How can a small protein grip a helical surface where acidic, basic, polar and aromatic side chains lie side by side? Each buried polar group needs a partner to replace water, and each ring needs a close fit. Here a nanobody faces that problem on a Rap1a immunity protein domain-containing protein from Rhizobium.

Target sequence: MGPVMAILLLVGAVPVQAQQSDIWRMSNQQLLEALKGDAAPEITNPELRRQISYERGAAYVAGVADATDGKTWCIEGGVLIHELTDRVFSHLQTLAPEALPQNAAISVSAALSKSFPCKEK

Starting nanobody: QVQLVESGGGLVQAGGSLRLSCAASGFTSSNYEMGWYRQAPGKQRELVAAIYDDGVTEYADFVEGRFTISRGNAKNTVYLQMNSLSVEDTAVYYCATYVRASGGYPEFYWGQGTQVTVSS

A model of the two together, with the target as the first chain:
Amino acid sequence: MGPVMAILLLVGAVPVQAQQSDIWRMSNQQLLEALKGDAAPEITNPELRRQISYERGAAYVAGVADATDGKTWCIEGGVLIHELTDRVFSHLQTLAPEALPQNAAISVSAALSKSFPCKEK
Amino acid sequence: QVQLVESGGGLVQAGGSLRLSCAASGFTSSNYEMGWYRQAPGKQRELVAAIYDDGVTEYADFVEGRFTISRGNAKNTVYLQMNSLSVEDTAVYYCATYVRASGGYPEFYWGQGTQVTVSS
């Protein structure tokens, strides 16, 4: 029996790290992925996955839009949700990489204000 | 069926200008966003500029005022005027649009791409 050379590399096991992100917050990157159809990986049917992903992003946009309607953005008459999500989607795609981890609500509001500015009184 | 055809690419010296054109056919709705994207070797395709039928525009941060997107009179042609070009602008430039699928998510239509090469 030869000696077993135990190169016991005491590599401290990297602990499984609890995620540091707030599960209730949405970053610009997360909203962009949602609106694109890429944010529901648990759904195996591809068409349903893209639909659920979009609906999650659209609901977030609608919430921010509802809270800020008439304050930071204005539109005459009705507006369909896809008219809002179209503008948010393009705006999010313009962001520099450094902005992608930041809070999406600020970007949603900025996109809506740009596309649908309120008139001065 | 939507078809998009780009033109206007080529070789240009740094500091120079190019104007890209995109002709759409099969395009029957006035509500489509049209845009320019680019892809450099080893990089992901990225939005350069977008324009809506109401004239609202979006520009990527890296454009820094150097490019201008516009539409032709019939709204089936889109242009990208590129000024003050640098080597970092070297890429294949794609004209694109998307429609909403019944589930709401975007389905993109792409042109074939036109090469822009900026030499120093």

Numbering runs sequentially along each chain and follows no antibody scheme. All structures are computed, and every effect comes from comparing predicted interfaces rather than from measurement.

## Design 1: R100Y and G104S

Judge the variant with R100Y and G104S in CDR3: does predicted binding drop?

Result: Yes, it drops sharply. In the starting binder, R100 forms a salt bridge with target D86, and G104 grazes target Y54. The variant cannot be placed reliably, and the blame cannot be divided between the replacements.

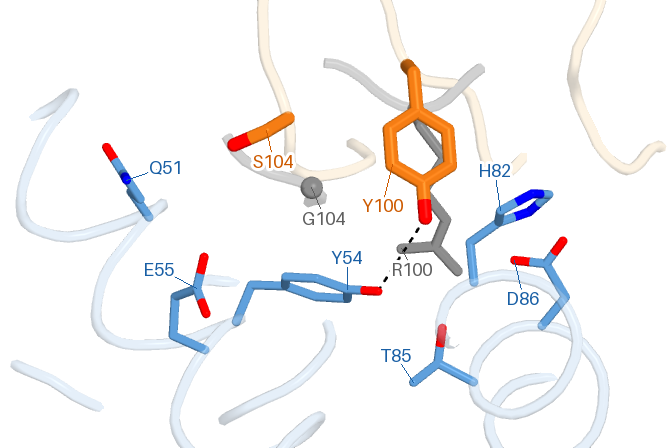
R100Y and G104S near target Y54, H82 and D86, with old side chains gray, new ones orange and target residues blue. The close-ups each come from a single predicted structure, whose polar contacts are dashed; the discussion ignores those that don't recur across predictions.

## Design 2: V56P and Y59Q

If V56P and Y59Q were made in CDR2, would modelled binding suffer?

Result: Yes, badly. Binder V56 rests against target S115, while Y59 only brushes target T94. Proline may distort the backbone, but no dependable structure confirms this or rules out Y59Q.

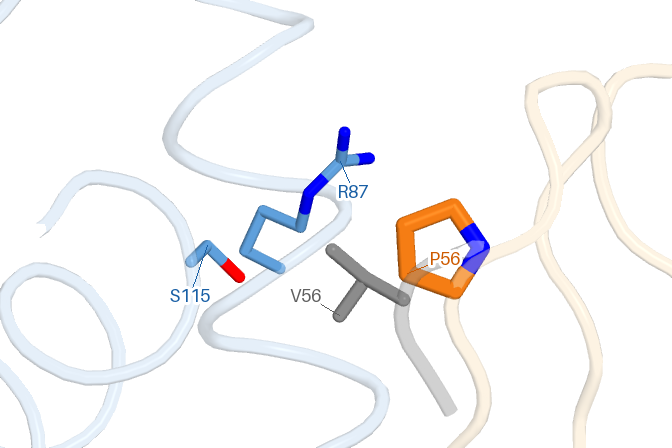
V56P near target R87 and S115.

## Design 3: G103Q and G104I

With G103Q and G104I in CDR3, would you expect a stronger or weaker binder?

Result: Much weaker, by prediction. Both glycines skim target Y54, and G103 also skims target Q51. Larger residues might crowd or stiffen the loop, though the variant's placement is too uncertain to tell.

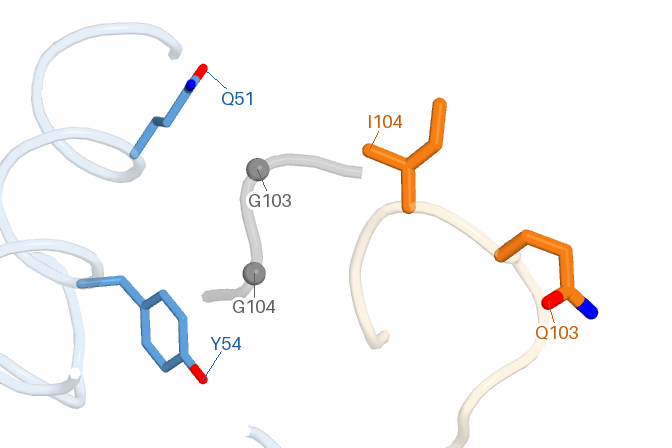
G103Q and G104I near target Q51 and Y54, with the variant laid onto the earlier design's pose.

## Design 4: E58Q

Is the CDR2 variant E58Q predicted to bind worse than the best design so far?

Result: Yes, far worse. Binder E58 makes a salt bridge with target K114 and a hydrogen bond with target H91. Glutamine still lies against target S90 and H91 and finds backbone hydrogen bonds, but it loses K114, a likely cause of the decline.

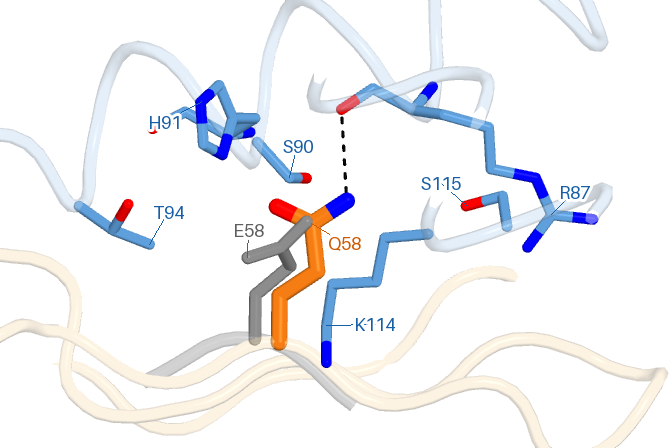
E58Q among target S90, H91 and K114.

## Design 5: R100Q

Judge the CDR3 variant R100Q: does computed binding drop?

Result: Yes, steeply. No trustworthy complex emerges, but a shorter, neutral side chain cannot reproduce the salt bridge to target D86, which suggests that this pairing matters.

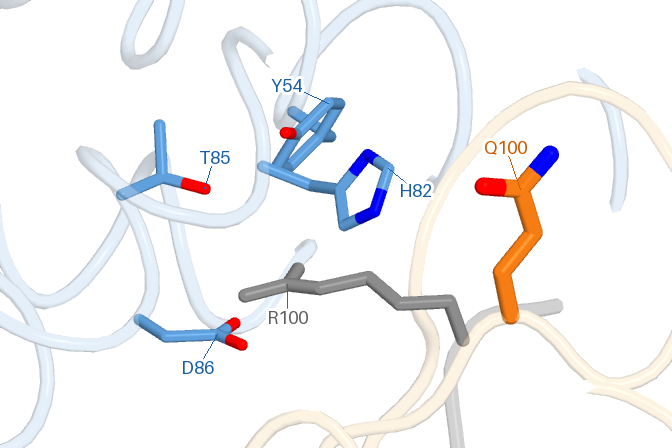
R100Q near target H82, T85 and D86.

## Design 6: D54E and Y98H

If D54E in CDR2 and Y98H in CDR3 were made, would predicted binding suffer?

Result: Yes, severely. Binder D54 pairs with the charge of target R87, while Y98 hydrogen-bonds to target D86 and leans on target F89. Either replacement alters reach, but without a settled structure the cause stays open.

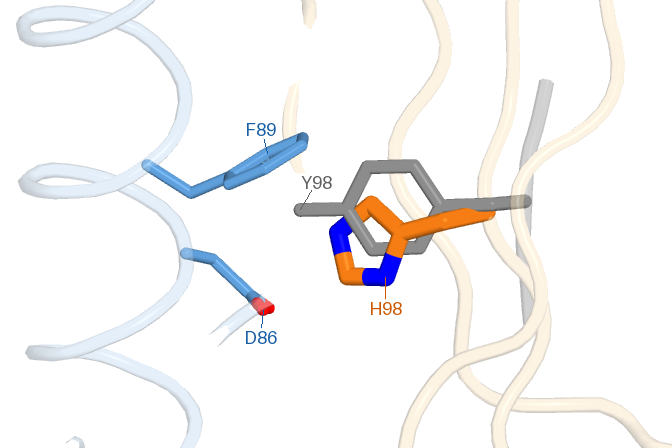
Y98H beside target D86 and F89.

## Design 7: R100Y

With R100Y alone, would you expect a stronger or weaker binder?

Result: Weaker in the model, though less drastically than with glutamine. The tyrosine lies against target Y54 and H82 and hydrogen-bonds to target T85 and D86. These contacts seem to repay only part of the lost salt bridge.

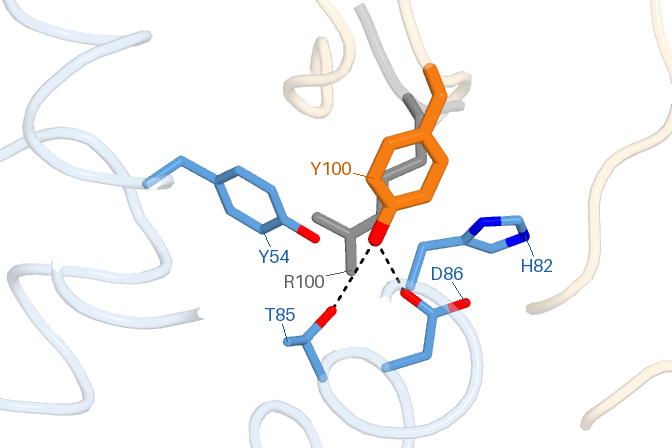
R100Y among target Y54, H82, T85 and D86.

## Design 8: Y52F and G104S

Is the variant with Y52F in CDR2 and G104S in CDR3 predicted to bind worse than the best design so far, still the starting one?

Result: No, it is better, and both replacements carry forward. Binder F52 keeps its ring against target D86, R87 and S90, giving up tyrosine's hydrogen bonds to S90 and the D86 backbone. S104 still only grazes target Y54. Elsewhere, binder Y32 gains contacts with target D86 and R87, while binder Y98 and P106 lose target F89. The hydroxyl appears dispensable, but neither replacement can be credited alone.

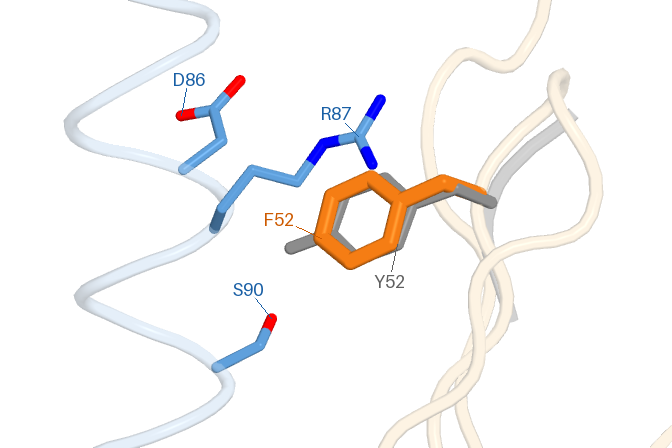
Y52F against target D86, R87 and S90.

## Design 9: Y98R

Judge the CDR3 variant Y98R: does predicted binding drop?

Result: No, it climbs, and Y98R is kept. Where tyrosine offers target D86 a hydrogen bond, arginine forms a salt bridge and also reaches target F89. A second positive charge beside this aspartate plausibly explains the gain. Binder E33 also acquires a hydrogen bond to target S90, and P106 settles against target Y54.

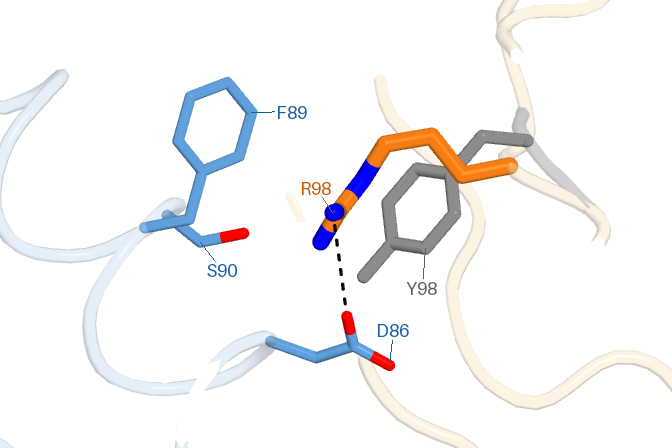
Y98R near target D86, F89 and S90.

## Design 10: Y32F and F52R

If Y32F in CDR1 and F52R in CDR2 were made, would modelled binding suffer?

Result: Yes, greatly. By now binder Y32 has no consistent target contact, whereas F52 covers target D86, R87 and S90. Arginine removes that ring and might repel R87, a guess given two replacements and no reliable structure.

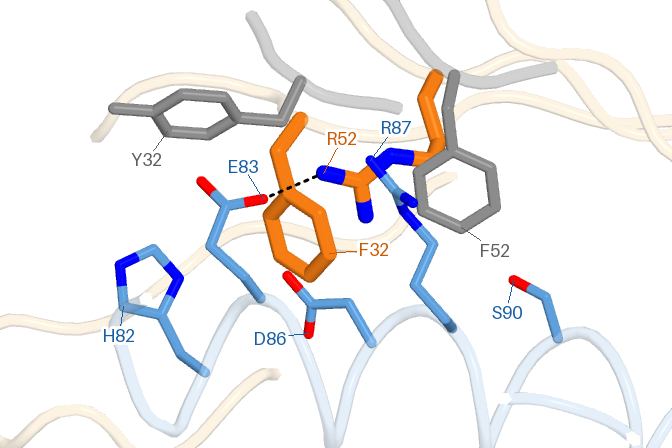
Y32F and F52R near target D86, R87 and S90.

## Design 11: E58W and R98L

With E58W in CDR2 and R98L in CDR3, would you expect a stronger or weaker binder?

Result: Far weaker, as computed. The old residues form salt bridges with target K114 and D86 respectively, which hydrophobic side chains cannot do. The model finds no convincing arrangement, and either loss could be responsible.

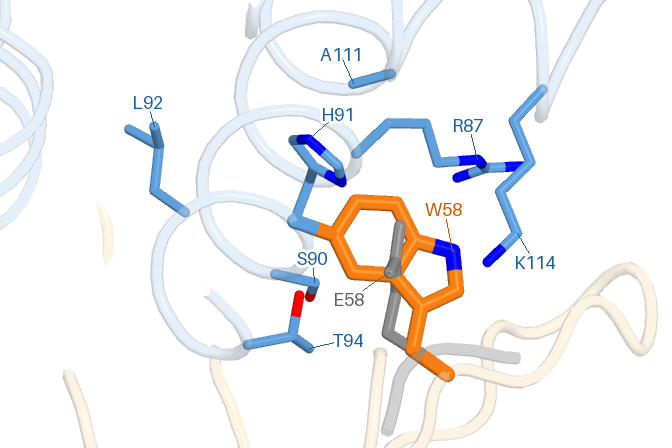
E58W near target H91, T94 and K114.

## Design 12: D53S and E58N

Is the CDR2 variant with D53S and E58N predicted to bind worse than the best design so far?

Result: No, they are comparable, and the pair is not adopted. Binder position 53 has no lasting target contact either way. N58 loses the salt bridge and target H91, yet hydrogen-bonds to target S90 and K114. A neutral link to K114 may therefore suffice, unless D53S offsets a loss.

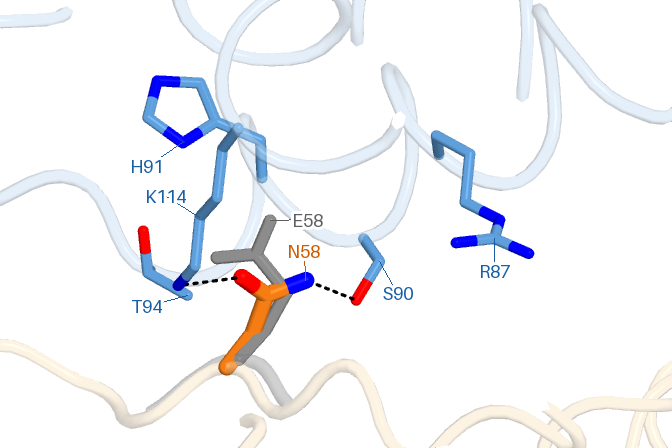
E58N near target S90, T94 and K114.

## Design 13: S104G and P106G

Judge the CDR3 variant with S104G and P106G: does computed binding drop?

Result: Yes, a long way. Binder position 104 stays at the fringe of the interface, while G106 loses proline's contact with target Y54. That loss, or the flexibility of added glycines, could explain the fall.

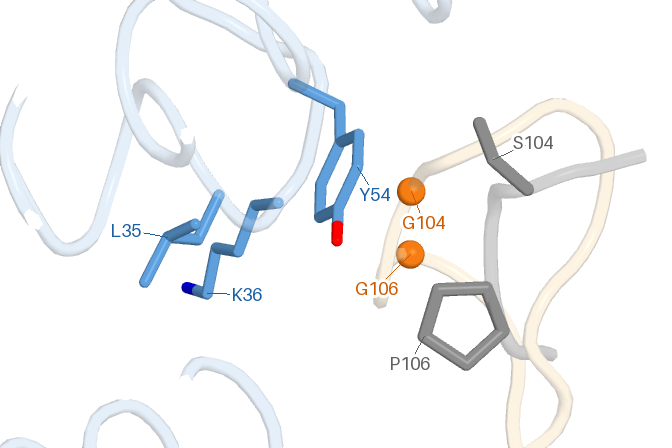
S104G and P106G near target L35, K36 and Y54, with the old binder laid onto the new pose.

## Design 14: E33L and P106Y

If E33L in CDR1 and P106Y in CDR3 were made, would predicted binding suffer?

Result: Yes, heavily. Leucine cannot keep the hydrogen bond from binder E33 to target S90, and tyrosine, despite its size, fails to hold proline's contact with target Y54. Both losses may contribute.

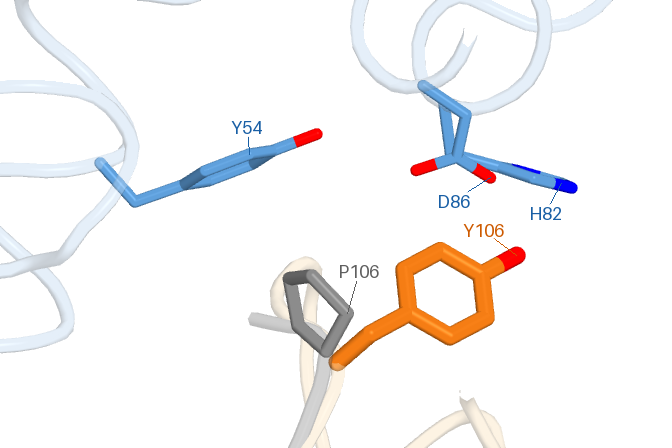
P106Y with target Y54, H82 and D86.

## Design 15: E58T and E107Q

With E58T in CDR2 and E107Q in CDR3, would you expect a stronger or weaker binder?

Result: Much weaker in the prediction. Binder T58 retains target S90 but loses H91, T94 and K114, perhaps because it is too short. Q107 drops a faint contact with target R50, and binder D61 loses its backbone hydrogen bond to target T94. The two replacements' effects cannot be separated.

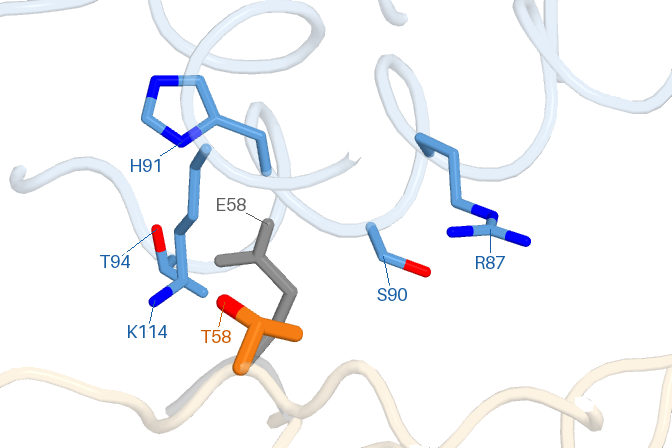
E58T with target S90, H91, T94 and K114.

## What this target wants

The best design overall is design 9, which carries Y52F, Y98R and G104S and is predicted to bind far better than the start.

Final sequence: QVQLVESGGGLVQAGGSLRLSCAASGFTSSNYEMGWYRQAPGKQRELVAAIFDDGVTEYADFVEGRFTISRGNAKNTVYLQMNSLSVEDTAVYYCATRVRASGSYPEFYWGQGTQVTVSS

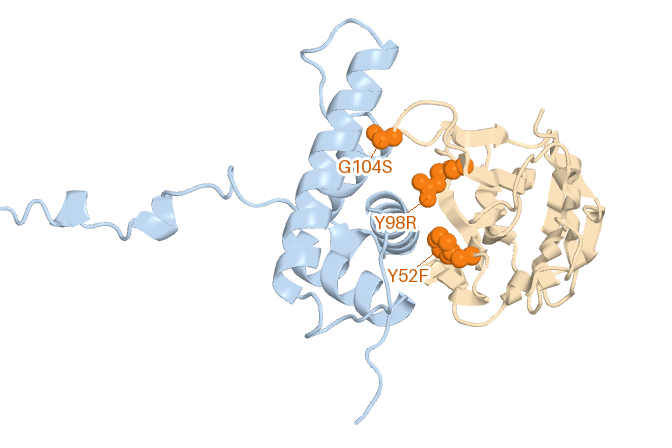
The whole final complex, with the target pale blue, the binder pale orange and the side chains from Y52F, Y98R and G104S as orange spheres.

The predictions favor complementary charges: arginines at binder positions 98 and 100 for target D86, and aspartate at 54 for target R87. At binder position 58 they favor a polar side chain that reaches target K114, either glutamate or, at least alongside D53S, asparagine.

Around these charges, the favored binder sets F52 against target D86, R87 and S90, Y105 and P106 against target Y54, and F108 against target F89. Its E33 hydrogen-bonds to target S90, and its framework residues Y37 and D61 hold target Q93 and T94.

The predictions argue against neutralizing binder R100 or breaking the link to target K114. Less certainly, since these replacements come in pairs, they discourage proline at binder position 56, arginine at 52, bulk at 103 and 104, and the loss of proline at 106.